A minibinder against a MarR family regulator

The target is a MarR family transcriptional regulator from Eubacteriales, possibly just one domain of the full protein. The site is mostly helical, with short loops, and mixes arginines with nonpolar patches.

Target sequence: MLELRMVKNNIGHRFGQIRRLHRMLVDAQLGDIGLSPGQPPVIMLLHEMSGCTHNELAHAMDIRPATLTVMLTRMERAGWVERKGDQRDHRISRIFSTEKGEQAYEFLRRVSDENERLMLSNLPPEDILVLNRCIVQMTANMQRELARILEDKQQKIKKA

The starting binder has 83 residues and three helices: MNLSAEDIFLIVAEASLAAIEILESKKKLTPKEKKLYKKAKKYYKKALNGFFEFLPNEGSGGLKKAKELDKELAEFLEEMLKS

This is the structural model for those sequences.
């Protein structure tokens, strides 16, 4: 109880809570167009990678090909994507975004913008400026410490 | 694209649900298929638990667990779907 309470009150924990709530809000809004919570990464990637192979898409997502296969079956049935055999080698599967899939991409972009405005609602502009400045400094602090840790690892490797 | 641990947990949940749907579409399940159905539901629950328990501030531990679950599910799917 005490350890959980202390973690809950620090700034790092609060950033985690905001990220979780933001994600849950997006996932709840996906119902408006019939997307499931796991499907947005495929939609976002195919906007740039339409026509890529199944293996290329699984690699870009850093997931196992079998996991992607079953997801794409559901997404194809819902009309988000289309799978076609490669013209030169029909054993290779290529994945395309459909017109419906591109409409989903645009919806995800709009929802992201709207949720940003919602998250910042009722904050004075000066508070938003201060918040941004603080986040920039906190990011720099963490990047500096990470760089120091990685440098120390390199020094120990050379001395060993 | 660097997917977060939460992204991967939701992807695994989606794929687990797909496996559940495949098995639920059958009129009659063999004893082996009943075991597969039970496992698919277990993976779905594990994935959702992972999403709710491994927030972005959990560091690399959450990502490692998400990738391990993806590997386990992929192996399960390969076995379940082989002809």
């Amino acid at each position: 109880m005490l350890e959980l309470r202390m973690v809950k009150n620090n700034i790092g924990h609060r950033f985690g809570q905001i990220r979780r709530l933001h994600r849950m809000l997006v996932d709840a809004q996906l119902g408006d167009i019939g997307l499931s919570p796991g499907q947005p990464p495929v939609i976002m990637l195919l906007h740039e990678m339409s026509g890529c192979t199944h293996n290329e898409l699984a690699h870009a997502m850093d997931i196992r090909p079998a996991t992607l296969t079953v997801m794409l079956t559901r997404m194809e049935r819902a009309g988000w994507v289309e799978r076609k055999g490669d013209q030169r080698d029909h054993r290779i599967s290529r994945i395309f975004s459909t017109e419906k899939g591109e409409q989903a991409y645009e919806f995800l972009r709009r929802v992201s913008d709207e949720n940003e405005r919602l998250m910042l609602s009722n904050l004075p502009p000066e508070d938003i400026l201060v918040l941004n400045r603080c986040i920039v400094q906190m990011t720099a602090n963490m990047q500096r410490e990470l760089a120091r840790i990685l440098e120390d690892k390199q020094q120990k490797i050379k001395k060993a | 694209m660097n997917l977060s641990a939460e992204d991967i947990f939701l992807i695994v949940a989606e794929a687990s649900l797909a496996a559940i749907e495949i098995l639920e579409s059958k009129k009659k399940l063999t004893p082996k298929e009943k075991k597969l159905y039970k496992k698919a539901k277990k993976y779905y629950k594990k994935a959702l638990n992972g999403f709710f328990e491994f927030l972005p501030n959990e560091g690399s531990g959450g990502l490692k667990k998400a990738k391990e679950l993806d590997k386990e599910l992929a192996e399960f799917l390969e076995e379940m779907l082989k002809s």

All structures here are computed, and each gain or loss in binding is a prediction that no measurement has confirmed. Every step makes one or two swaps in the reference, the best binder so far.

Step 1 changes phenylalanine 51 to tyrosine, in helix 2, and is predicted to be neutral. Phe51 packs against the target's Arg23 and Met24, whereas the tyrosine hydrogen bonds to Asp27 and makes a backbone hydrogen bond with Arg20. The binder's Glu78 also leaves target Ala66. Polar gains seem to offset lost packing, and the reference stays.

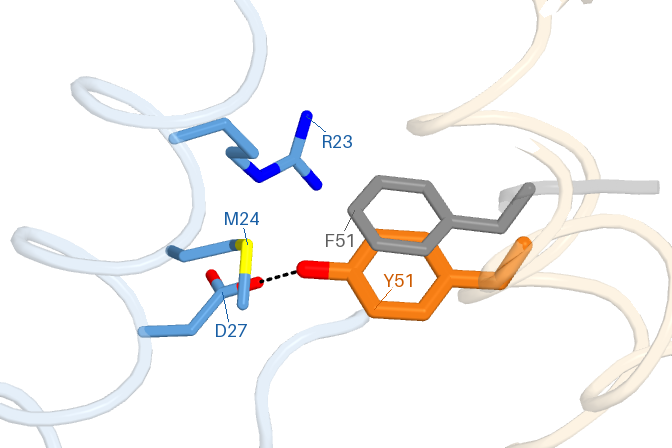
Phenylalanine 51 to tyrosine near Arg23, Met24 and Asp27, with the old side chain gray, the new one orange and target residues blue. Only one of the repeated predictions is pictured each time, with dashes for its possible hydrogen bonds; the description keeps to bonds found in a majority of the models.

Step 2, glutamate 21 to glutamine in helix 1, is predicted to be deleterious. Glu21 packs against the target's Arg74 and forms a salt bridge with it, while glutamine offers only a hydrogen bond. The side chains are nearly the same size, so the charge is probably what matters. Glu21 stays.

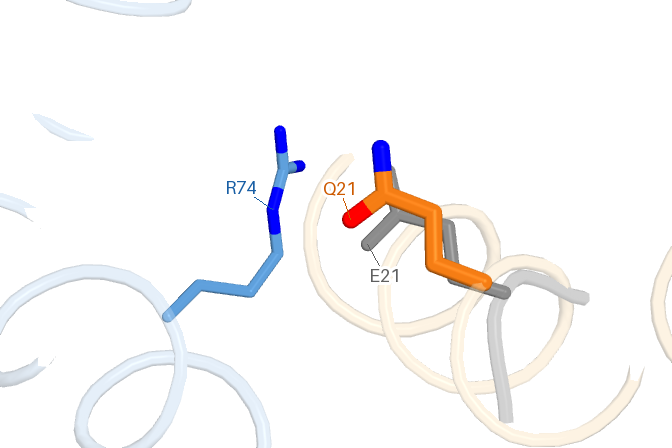
Glutamate 21 to glutamine beside target Arg74.

Step 3 pairs leucine 17 to isoleucine with leucine 77 to isoleucine, and the predicted effect is strongly deleterious. In the reference, Leu17 on helix 1 rests on target Arg74, and Leu77 on helix 3 covers Ala66 and Val70. The variant cannot be placed reliably. Isoleucine branches close to the backbone and suits helices less well, but either swap could be responsible. Both leucines remain.

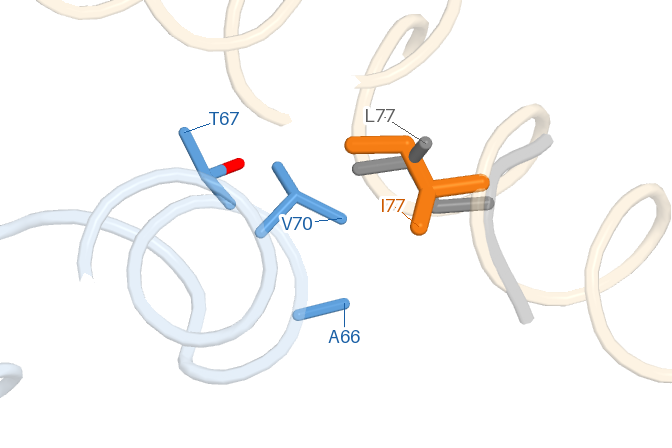
Leucine 77 to isoleucine with target Ala66, Thr67 and Val70.

In step 4, lysine 45 to glutamate and proline 56 to phenylalanine, both in helix 2, are together predicted to be beneficial. Position 45 has no lasting contact either way. Pro56 only grazes target Gly16, but Phe56 packs on Arg20, and the binder's Leu55 gains Arg23. An aromatic ring can lie well against arginine, though removing a helical proline or making the binder more negative could also help. This becomes the reference.

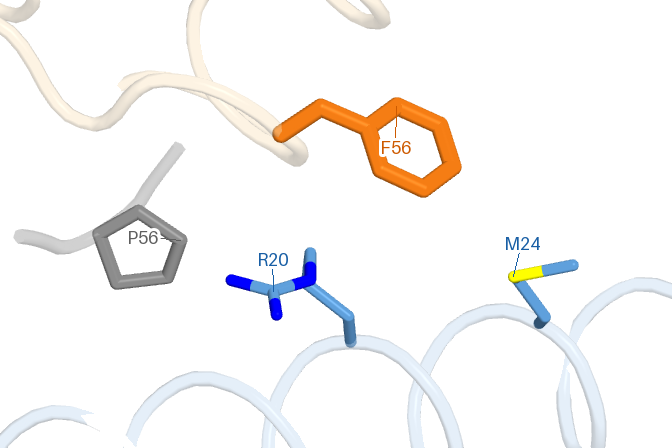
Proline 56 to phenylalanine near target Arg20 and Met24, with the old binder laid onto the new pose.

Step 5, leucine 55 to valine, is predicted to be strongly deleterious and is dropped. Leu55 packs on the target's Arg20 and Arg23 and makes a backbone hydrogen bond with Arg19. With valine there is no trustworthy pose, which suggests that leucine's reach and shape matter in this part of helix 2.

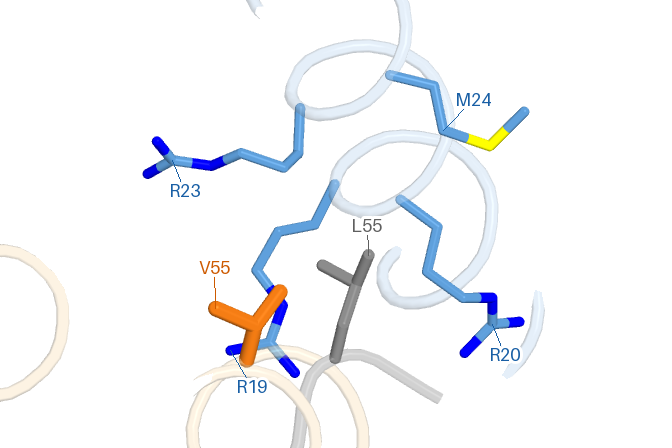
Leucine 55 to valine with target Arg19, Arg20, Arg23 and Met24.

Step 6 combines methionine 1 to phenylalanine with leucine 17 to proline, a pair predicted to be highly deleterious. At the binder's N-terminus, Phe1 keeps methionine's contact with target Leu45 and adds Met44. Pro17 still touches Arg74, but the binder's Glu14 stops packing there. A proline distorting helix 1 is the likelier cause, although it is not tested alone. Neither swap is kept.

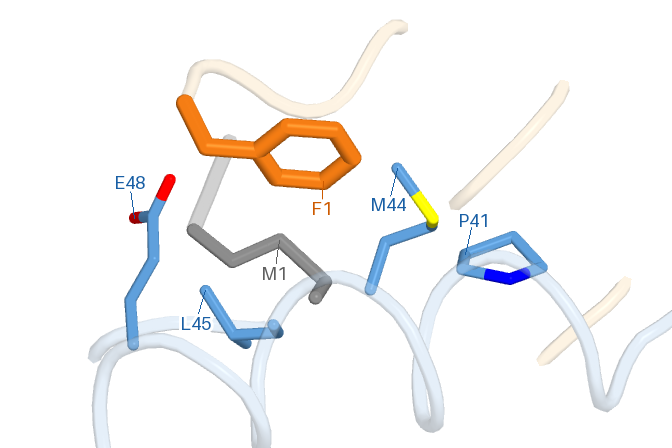
Methionine 1 to phenylalanine near target Pro41, Met44, Leu45 and Glu48, with the old binder laid onto the new pose.

For step 7, glutamate 14 to histidine, the prediction is strongly deleterious. From the middle of helix 1, Glu14 hydrogen bonds to target Gln39, packs on Gln39, Met71 and Arg74, and forms a salt bridge with Arg74. Histidine yields no dependable pose, presumably because a largely uncharged ring cannot replace a long, flexible acid. Glu14 stays.

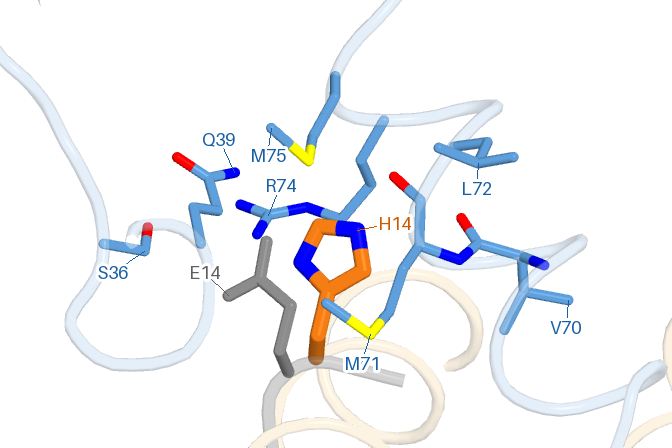
Glutamate 14 to histidine, laid onto the earlier pose, near target Ser36, Gln39, Met71 and Arg74.

Step 8 makes alanine 18 to arginine and leucine 55 to glutamate, with a strongly deleterious predicted result. Arg18 keeps alanine's packing on target Val70 and Arg74 and adds Thr73, but brings a positive charge close to Arg77. Glu55 forms a salt bridge with Arg20 while giving up Arg23, and the binder's Ile11 loses target Ile63. Repulsion and lost packing may both contribute, and the pair is discarded.

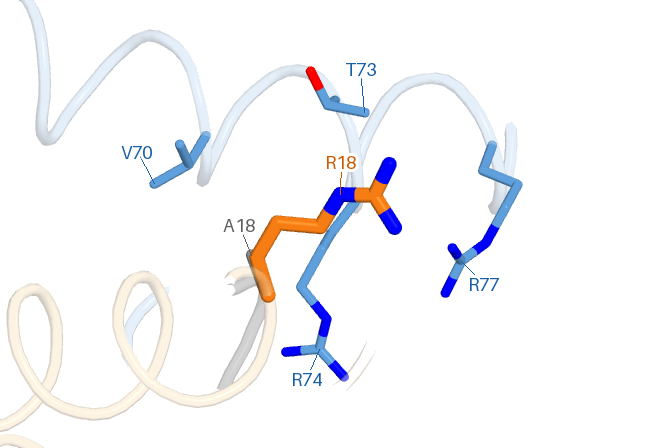
Alanine 18 to arginine among target Val70, Thr73, Arg74 and Arg77.

Step 9, leucine 10 to alanine in helix 1, is predicted to be beneficial. Both residues pack on target Pro37, so the differences lie elsewhere. The binder's Glu14 gains a hydrogen bond to Ser36 and its Phe56 reaches Met24, while Ile11 leaves Ile63 and Leu55 leaves Arg20. A smaller side chain may let the helix settle better against the target's loop. Ala10 enters the reference.

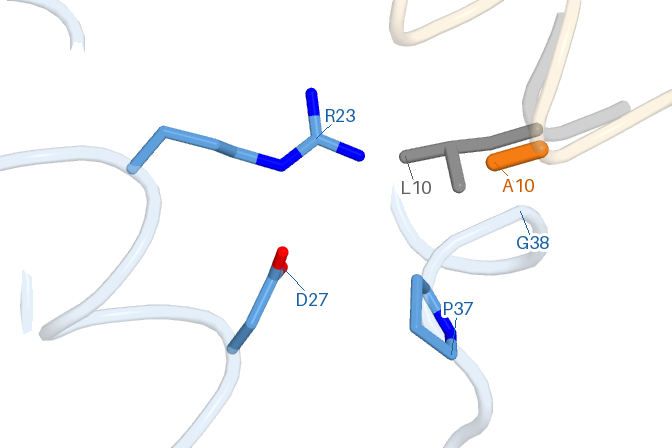
Leucine 10 to alanine near target Arg23, Asp27, Pro37 and Gly38.

In step 10, leucine 55 to isoleucine with glutamate 58 to aspartate is predicted to be deleterious. Leu55 now lies on target Arg23 and Met24. Isoleucine keeps Met24 and makes a backbone hydrogen bond with Arg20, but loses Arg23, which the binder's Phe51 picks up. In the following loop, Asp58 turns a glancing contact with Arg20 into a salt bridge. The contacts do not clearly explain the decline, though it fits a preference for leucine at 55. The reference is unchanged.

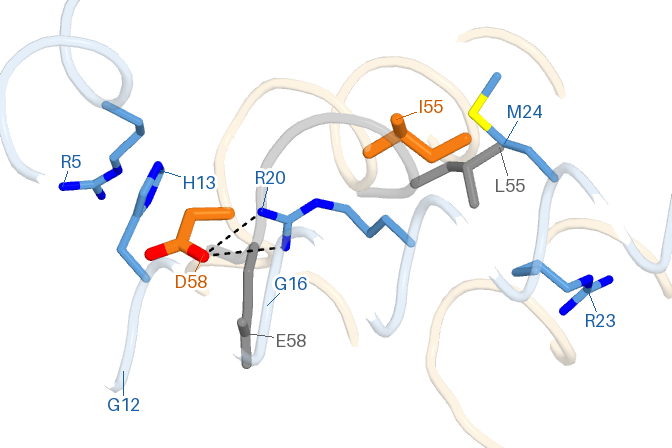
Leucine 55 to isoleucine and glutamate 58 to aspartate near target Gly16, Arg20, Arg23 and Met24.

Step 11 brings phenylalanine 52 to lysine and aspartate 70 to leucine, jointly predicted to be beneficial. Position 52 by now has no stable contact with either side chain. On helix 3, Asp70 packs on target Ile63 and Arg64 and hydrogen bonds to Thr67 and the Arg64 backbone, whereas leucine simply packs on Ile63. The binder's Phe51 gains Arg23 and its Phe54 gains Arg19 and Arg20, while Leu3, Ile11 and Ala15 lose Met61, Gly38 and Thr67, respectively. Better aromatic packing or a nonpolar partner for Ile63 could explain the gain. Both swaps join the reference.

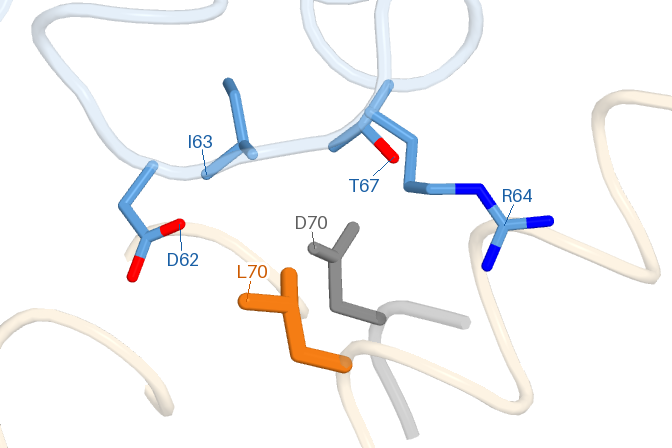
Aspartate 70 to leucine beside target Asp62, Ile63, Arg64 and Thr67.

Step 12, glutamate 14 to aspartate with alanine 74 to phenylalanine, is predicted to be highly deleterious. The shorter acid contacts target Gly38 and Gln39 but no longer reaches Ser36, Met71 or Arg74. On helix 3, Phe74 keeps Arg64 and adds Ala66, while the binder's Phe51 and Phe54 lose some arginine packing. With the second swap present, this only suggests that position 14 needs length as well as charge. Neither is retained.

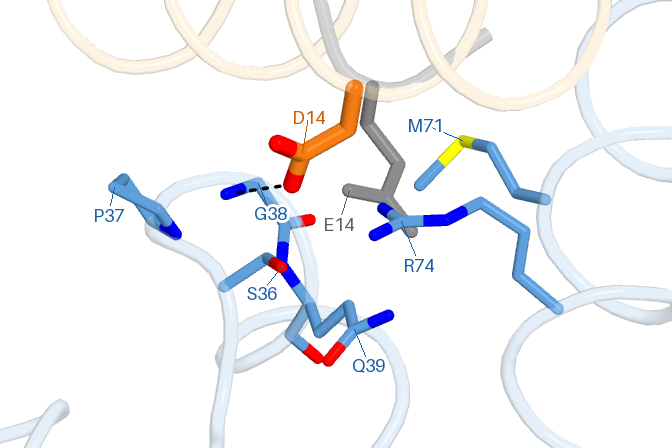
Glutamate 14 to aspartate near target Ser36, Gly38, Gln39, Met71 and Arg74.

Step 13 changes glutamate 6 to histidine and glutamate 21 to arginine, and the predicted outcome is severely deleterious. In the reference, Glu6 forms a salt bridge with target Arg19, and Glu21 with Arg74 and Arg77. Neither replacement holds a contact, and the binder adopts another pose. These acids probably anchor the two ends of helix 1, and both stay.

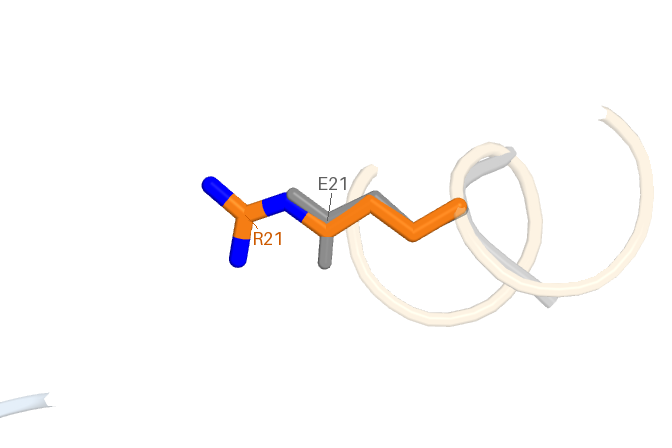
Glutamate 21 to arginine, with the old binder laid onto the new pose and no target residue close enough to draw.

In step 14, glutamate 21 to tryptophan plus leucine 77 to tyrosine is predicted to be strongly deleterious. No convincing pose emerges. Tryptophan cannot make Glu21's salt bridges, and tyrosine may be too bulky where Leu77 meets target Ala66, Thr67 and Val70. The two effects cannot be separated, and the reference stands.

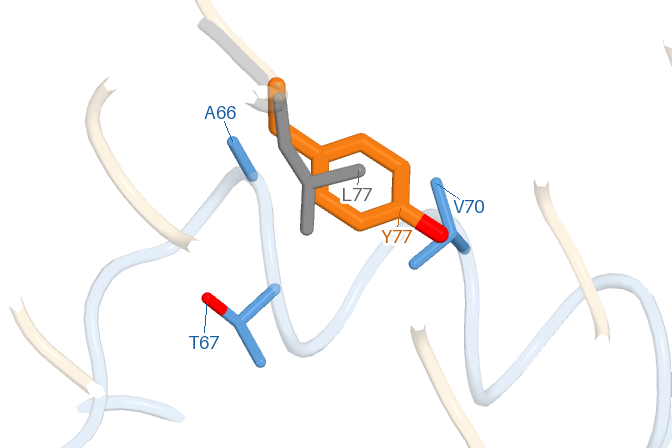
Leucine 77 to tyrosine, laid onto the earlier pose, with target Ala66, Thr67 and Val70.

Step 15, alanine 10 to phenylalanine, is predicted to be deleterious. The ring keeps target Pro37 and adds Arg23 and Asp27, and the binder's Leu55 regains Arg20, but its Phe54 loses Arg19, Arg20 and Arg23. Bulk at position 10 seems to cost better packing elsewhere, so alanine remains.

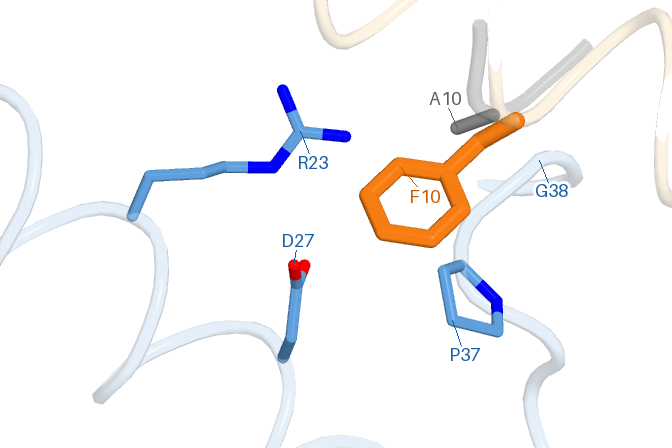
Alanine 10 to phenylalanine near target Arg23, Asp27, Pro37 and Gly38.

Step 16 pairs glutamate 6 to arginine with phenylalanine 54 to methionine, for a strongly deleterious prediction. The variant has no reliable placement. Arg6 would put a like charge where Glu6 pairs with target Arg19, and methionine removes the ring lying on Arg19, Arg20 and Arg23. Either could be enough, and both are set aside.

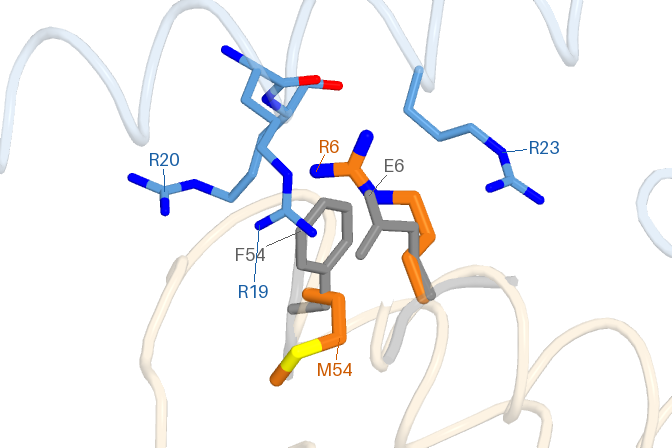
Glutamate 6 to arginine and phenylalanine 54 to methionine, laid onto the earlier pose, with target Arg19, Arg20 and Arg23.

In step 17, alanine 10 to phenylalanine with leucine 81 to glutamate is predicted to be deleterious. Phe10 makes the same contacts as before, and the binder's Phe54 again loses target Arg23. Near the end of helix 3, Leu81 covers target Ala66 and Val70, while glutamate only brushes Ala66. Phe10 is unfavorable alone, so the glutamate's share is unclear. The reference holds.

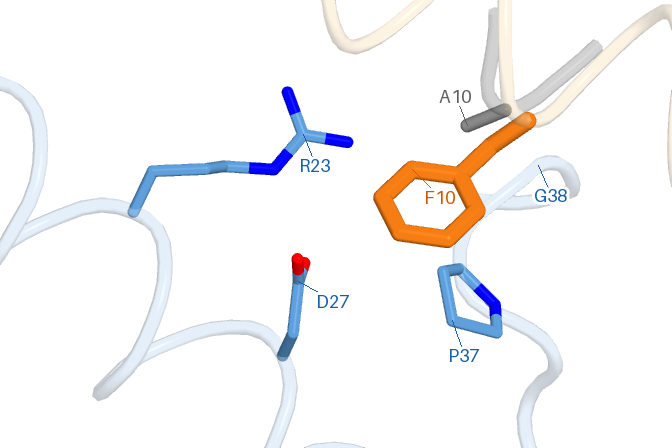
Alanine 10 to phenylalanine with target Arg23, Asp27, Pro37 and Gly38.

The best design is therefore the one from step 11, carrying Ala10, Glu45, Lys52, Phe56 and Leu70. It is predicted to be a large improvement on the start, with a confidently modelled interface.

Final sequence: MNLSAEDIFAIVAEASLAAIEILESKKKLTPKEKKLYKKAKKYYEKALNGFKEFLFNEGSGGLKKAKELLKELAEFLEEMLKS

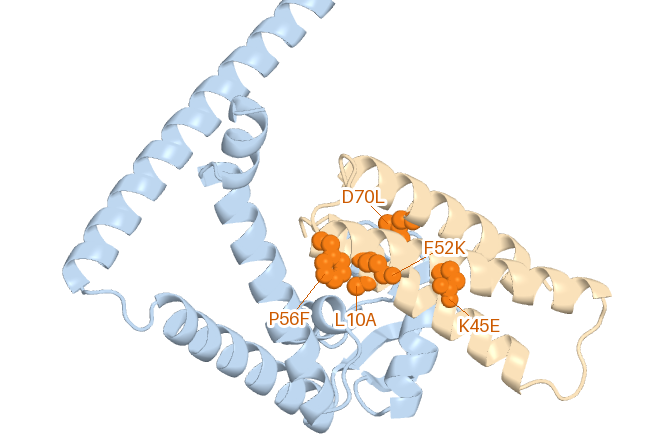
The final complex, with the target pale blue, the binder pale orange and side chains that differ from the start as orange spheres.

The predictions favor a binder that meets this target's arginines with acids along helix 1. Glu6 and Asp7 pair with target Arg19 and Arg23, Glu14 reaches Arg74 while hydrogen bonding to Ser36 and Gln39, and Glu21 pairs with Arg74 and Arg77. Positions 14 and 21 have the most direct support, from single swaps. Among these acids, a small residue is preferred at position 10, opposite target Pro37.

Nonpolar packing supplies much of the rest. On helix 2, Phe51 and Phe54 lie against the target's arginines, and Leu55 sits on Met24. On helix 3, Leu70 meets target Ile63, while Leu77 and Leu81 cover Ala66 and Val70, though none of these leucines is tested alone. The predictions argue against bulk at 10, valine at 55 and loss of the acid at 14 or 21. Less directly, they disfavor positive charges facing the arginines and proline within helix 1. An added contact is no guarantee of a predicted gain, since it can come at the expense of others.